Editing a minibinder against a PepSY-like protein

The target was a beta-lactamase-inhibitor-like, PepSY-like domain-containing protein from Bacteroidales, possibly just one domain of it. Its site spanned strands, loops and short helical stretches, mixing nonpolar and charged side chains. All structures and outcomes here were computed, with nothing measured by experiment.

Target sequence: MKKVVLMVLACSLAAGCATTPKSKYKSVNENEVPEKYTKDFHKRRADIEQVSWQMVDSNCYIASFKSNDNLVNMKFKNTAVETSWNVPMEYTPSNIVDYIKANYDGFKIEEVNIVEIRNKKTYRVDLAKKKETKLLEFDLMGEFIREVEL

Starting binder, 92 residues: DEEDEDEEYEYPVEVEAKFEEEEDEKARKLLKYLEMLLNALGRTVNKAELKEIKAAAKRIAQQKGYKATITILKFDEEKGTIRFDLKLQKEA

The binder's first helix lay against target W85 and Y91, and its second ran past target P93, L140 and M141. Each trial was made on the best design so far, called the working design.

Trial 1 was Q63I, and engagement with the target likely faded sharply. Q63, in the second helix, had packed on target P93 and hydrogen-bonded to S94 and the backbone of T92 and S94. Isoleucine's side chain cannot make those bonds, a plausible reason why the variant found no reliable binding position.

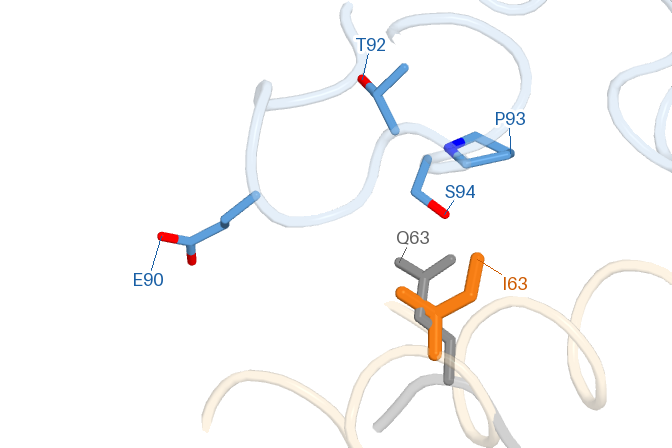
Q63I beside target T92, P93 and S94, with the old side chain gray, the new one orange and target residues blue. Each close-up shows one of several predicted models, with close polar atoms joined by dashes; the text follows the consensus of the predictions, so the two can differ.

In trial 2, with G42R, the predicted bond with the target was weaker than in the working design. The glycine, in the first helix, had only grazed target R44 and R45. Arginine formed a salt bridge with target D47 but sat close to the positive R45, and repulsion may have outweighed the gain.

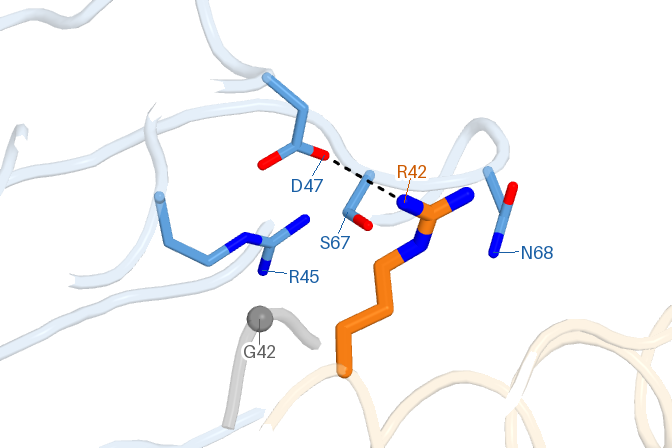
G42R near target R45 and D47, with the old binder laid onto the new pose.

Carrying N46H/Q63T in trial 3, the binder was greatly impaired in predicted binding. Loop residue 46 lost its faint contact with target N119, and T63 only brushed target S94. Threonine is polar but probably too short to replace glutamine's hydrogen bonds, though this pair alone could not settle which edit mattered.

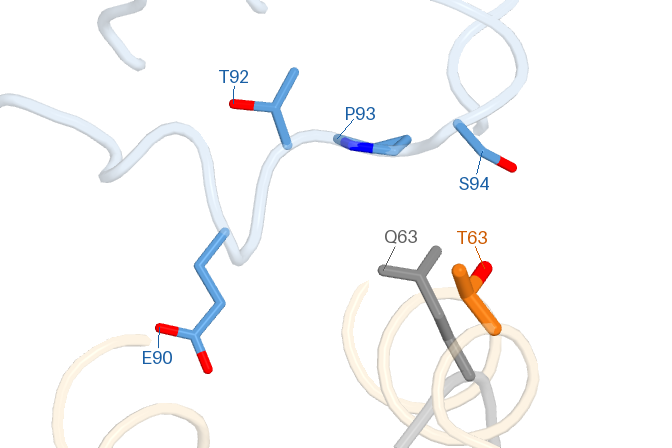
Q63T beside target T92, P93 and S94.

In trial 4, A56K lowered predicted binding steeply. A56, in the second helix, had packed on target L140, and with lysine there the complex could not be modelled with confidence. A long, charged side chain was probably a poor fit for that close, nonpolar contact.

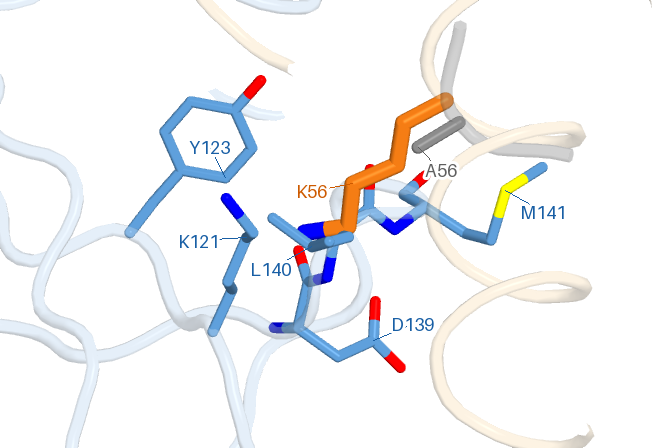
A56K near target K121, Y123 and L140, with the variant laid onto the earlier design's pose.

Trial 5 combined E8D/Q63I, and predicted binding was severely impaired. Loop residue E8 had packed on and hydrogen-bonded to target N119. The variant had no dependable pose, as with Q63I alone, so shortening the acid offered no rescue and its own effect stayed unknown.

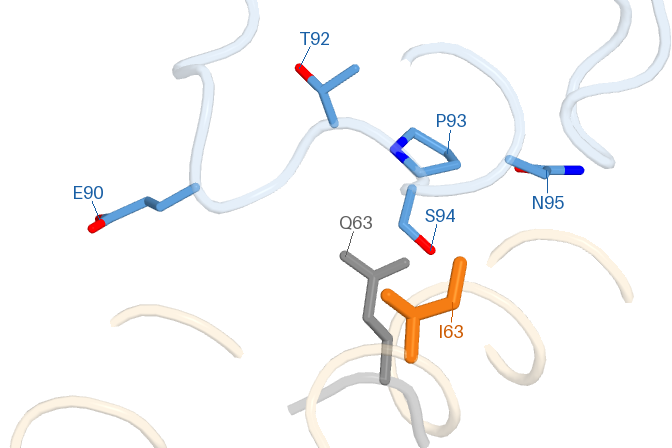
Q63I among target T92, P93, S94 and N95.

Trial 6 was N46H alone, and engagement likely remained steady. Histidine packed on target N119 and hydrogen-bonded to it, where asparagine had hardly reached, but that was not enough for the edit to be kept. The result pointed to Q63T as the likely source of the loss in trial 3.

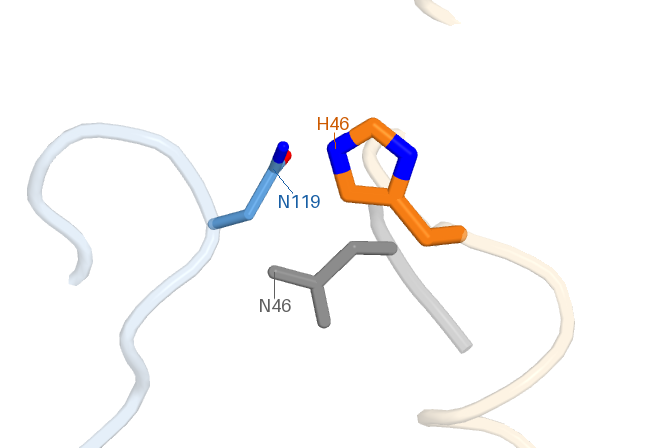
N46H beside target N119.

In trial 7, K32R/N39Y gave a weaker modelled bond than the working design. Both positions lay in the first helix. Arginine preserved the salt bridge to target D69, while residue 39 traded a backbone hydrogen bond with target K121 for packing and a hydrogen bond on R45. That trade may have been unfavorable, but neither edit was tested alone.

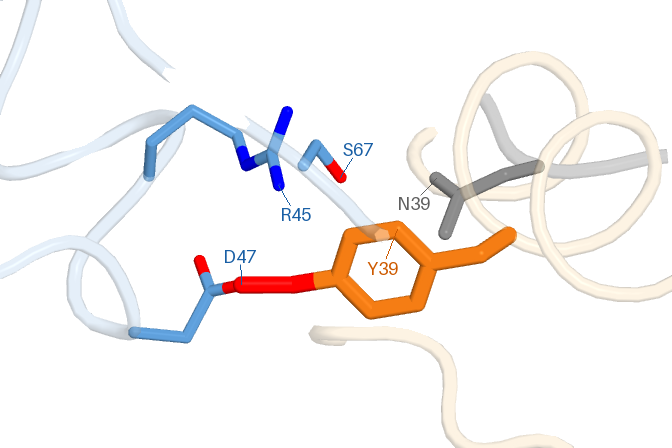
N39Y near target R45, D47 and S67.

Carrying L30K in trial 8, the binder was heavily impaired in predicted binding. L30, in the first helix, had packed on target Y91, and the lysine variant had no convincing placement on the target. A charge was presumably unwelcome at this nonpolar contact.

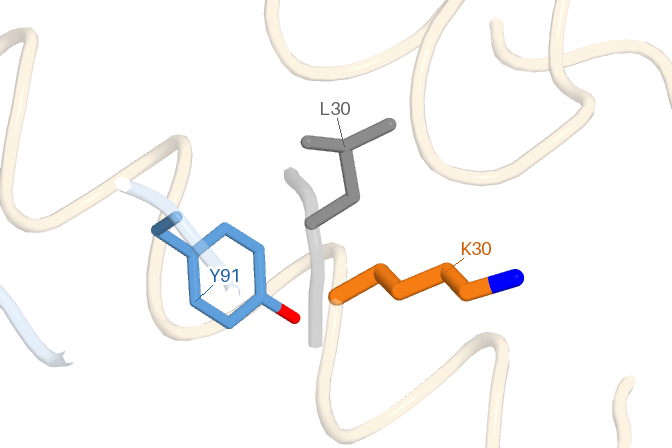
L30K beside target Y91.

In trial 9, E49R/I60R cut predicted binding drastically. In the second helix, E49 had packed on target N119, and I60 on target Y91 and P93. No trustworthy pose emerged. Either putting a charge against those rings or reversing the charge at 49 could have been responsible.

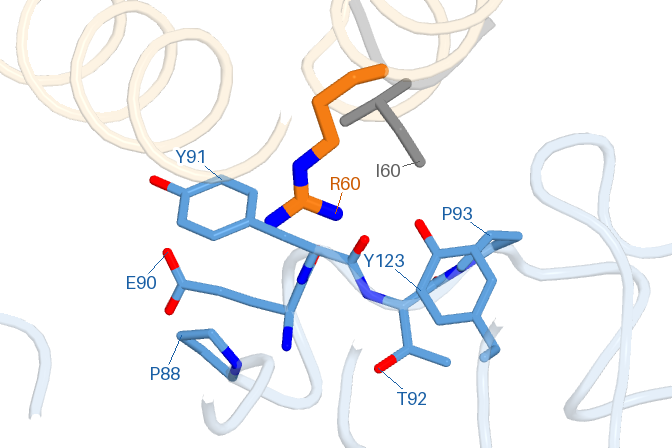
I60R near target Y91 and P93, with the variant laid onto the earlier design's pose.

Trial 10 paired L30V/K64H, and predicted binding improved. Valine stayed nonpolar but only skimmed target Y91. At 64, in the second helix, histidine kept lysine's packing on Y91 and added packing on target E90 and a hydrogen bond to its backbone. Elsewhere, binder K29 gained a backbone hydrogen bond with Y91, while binder E10 and N39 packed on target R45 and N68, respectively. The compact, polar histidine ring looked well suited to this loop, but the credit could not be divided. Both edits were carried into the new working design.

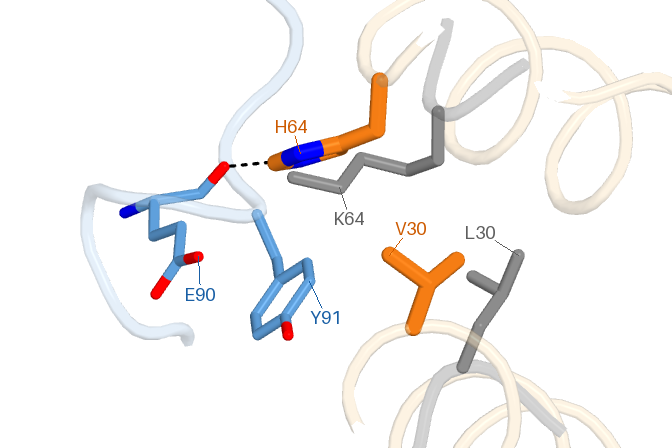
K64H and L30V beside target E90 and Y91.

Trial 11 was Y33F/A40Q, and engagement likely held steady. In the first helix, phenylalanine kept the contact with target Y91 and added V87, while glutamine packed on target W85 as alanine had. Binder M36 and L37 also reached W85, but I60 left Y91 and R59 lost its hydrogen bond to the backbone of target M141. Gains and losses seemed to cancel, and the pair was not kept.

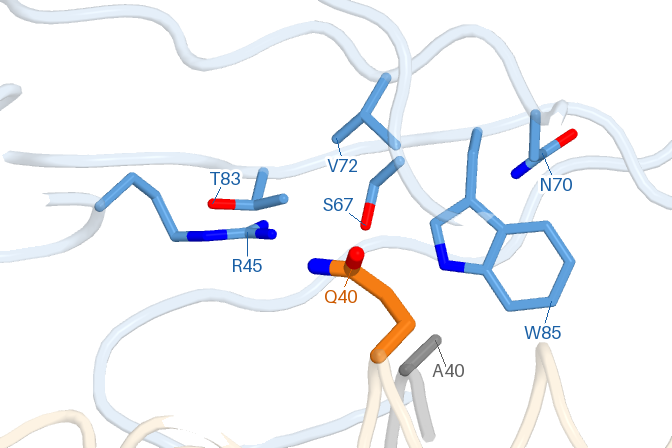
A40Q near target N70, T83 and W85.

In trial 12, with Y33F/A48E, the predicted bond was weaker than in the working design. F33 packed on target W85, V87 and Y91, while position 48, in the second helix, made no lasting contact as either residue. The binder shifted, losing the contacts that its E10, K29 and N39 had gained in trial 10. Since Y33F had been tolerated alongside A40Q, an indirect effect of A48E was possible, though unproven.

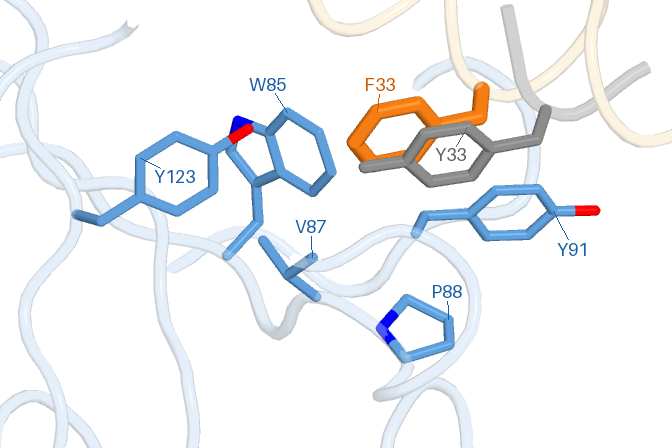
Y33F among target W85, V87, P88 and Y91.

Carrying Y9L in trial 13, the binder was about unchanged in predicted binding. This loop tyrosine had packed on target K43, whereas leucine just grazed target N119. Binder K32 regained its salt bridge with target D69, and binder E10 left target R45. The aromatic ring seemed dispensable, but replacing it brought no advantage, so Y9 stayed.

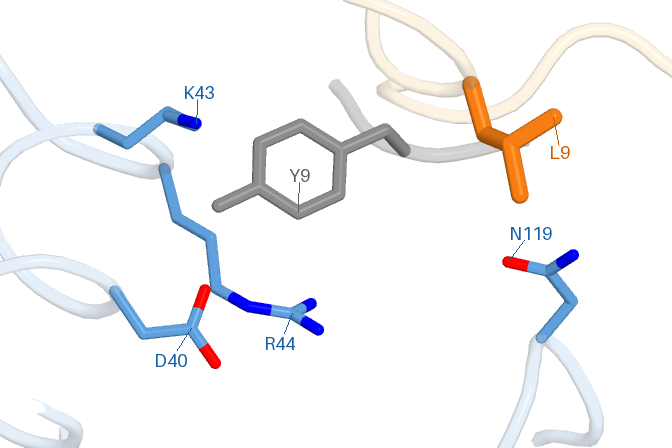
Y9L near target K43 and N119.

In trial 14, M36Q/A56F lowered predicted binding dramatically. Q36, in the first helix, kept packing on target N70 and added a backbone hydrogen bond with it. F56 lay on target P93 and Y123 instead of L140, and binder E52 lost L140 too. Together with A56K, this suggested that bulk at 56 was a problem even without charge, though M36Q may have contributed.

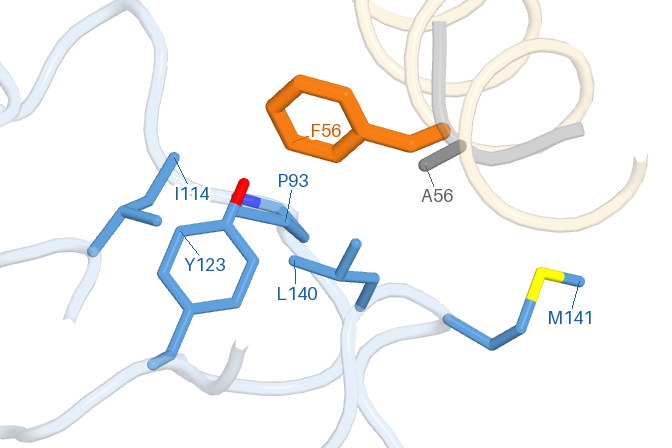
A56F among target P93, Y123 and L140.

Trial 15 was Y9E/L41F, and predicted binding was impaired. E9 made no stable contact with the target. F41, in the first helix, kept leucine's packing on target W85 and K121 and added I114 and L140. However, the binder moved, and its E10 and R43 stopped packing on target R45, as did N39 on target N68. The larger ring may have pushed it aside, although the new acid could also have mattered.

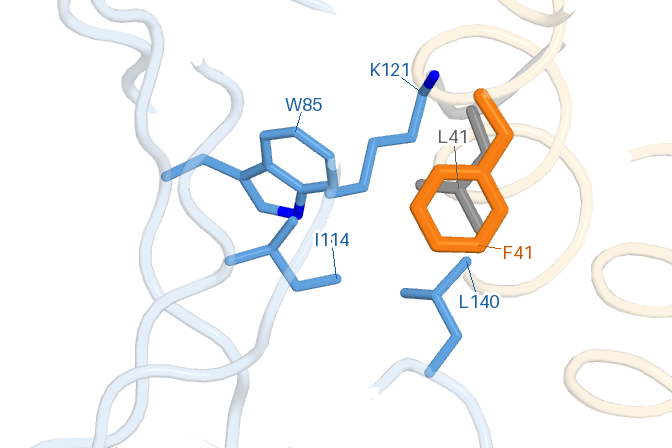
L41F among target W85, I114, K121 and L140.

Trial 16 was A55M/A56Y, and engagement likely fell a long way. M55 packed on target M141 as alanine had. Y56 left target L140 for P93 and Y123, hydrogen-bonding to the latter, while binder E52 lost L140 and Q63 lost a hydrogen bond to target S94. Every larger residue tried at 56 had now accompanied a large drop, suggesting that alanine let the helix sit close.

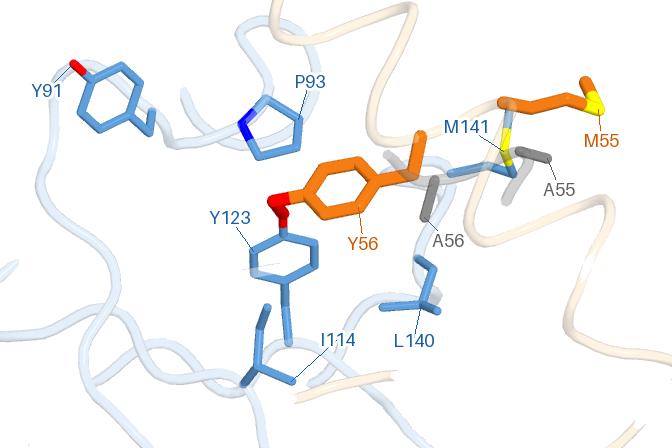
A56Y and A55M near target P93, Y123, L140 and M141.

In trial 17, R43E left the modelled bond weaker than in the working design. There, loop residue R43 packed on target R45 despite their like charges and formed a salt bridge with target D47. Glutamate made only glancing contact with target R45 and S67, and binder E10 and N39 lost their packing. The bridge and packing were apparently worth more than relief from the repulsion.

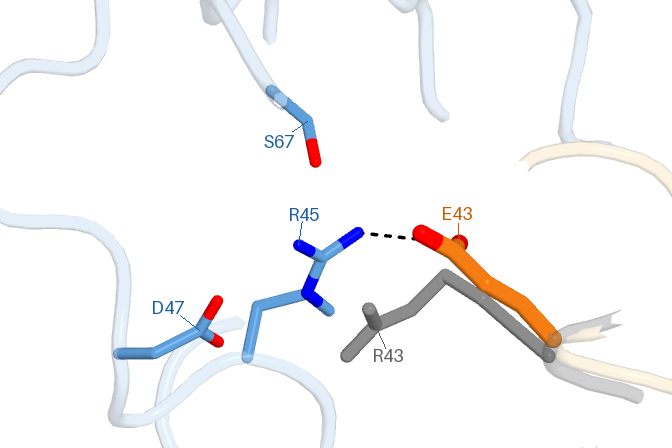
R43E near target R45, D47 and S67.

Carrying T44D in trial 18, the binder was improved in predicted binding. This loop threonine had packed on target E116 and hydrogen-bonded to E116 and K121. With aspartate, those contacts gave way to a backbone hydrogen bond with target N119. Binder K32 recovered its bridge to target D69, while binder E49 lost one to K121 and E10 left R45. These exchanges did not clearly explain the gain. The edit was kept.

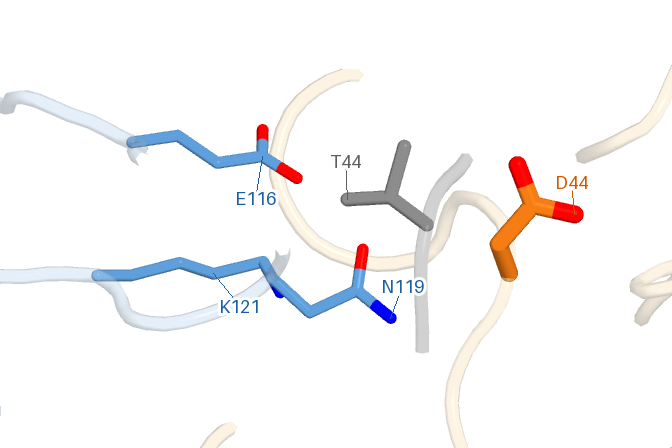
T44D near target E116, N119 and K121.

The best design overall was L30V/T44D/K64H. It had a confidently modelled interface and was predicted to bind far better than the start.

Final binder: DEEDEDEEYEYPVEVEAKFEEEEDEKARKVLKYLEMLLNALGRDVNKAELKEIKAAAKRIAQQHGYKATITILKFDEEKGTIRFDLKLQKEA

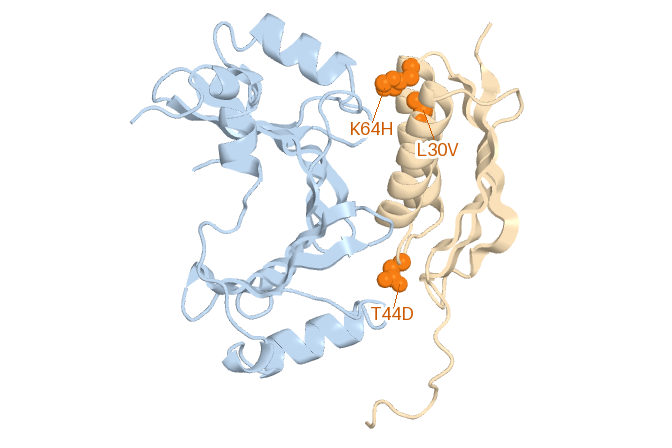
The final complex, with the target pale blue, the binder pale orange and side chains that differ from the start as orange spheres.

For this target, the predictions favored a close fit along the binder's second helix: a small alanine at 56 against target L140, and glutamine at 63 reaching the backbone of target T92 and S94. Nonpolar I60 sat on target Y91 and P93, and H64 beside E90, the histidine having been favored together with valine at 30. In the first helix, an aromatic at 33 covered target Y91, A40 and L41 met W85, and K32 paired with D69, though none of these was tested alone. In the loop, the predictions preferred arginine at 43, facing target D47, and aspartate at 44, near N119.

They argued against bulk at 56, isoleucine or threonine at 63, lysine at 30, arginine at 42 and glutamate at 43, and less certainly against arginine at 60 or phenylalanine at 41. Extra contacts from a larger side chain often brought no predicted benefit, especially when neighboring residues lost theirs.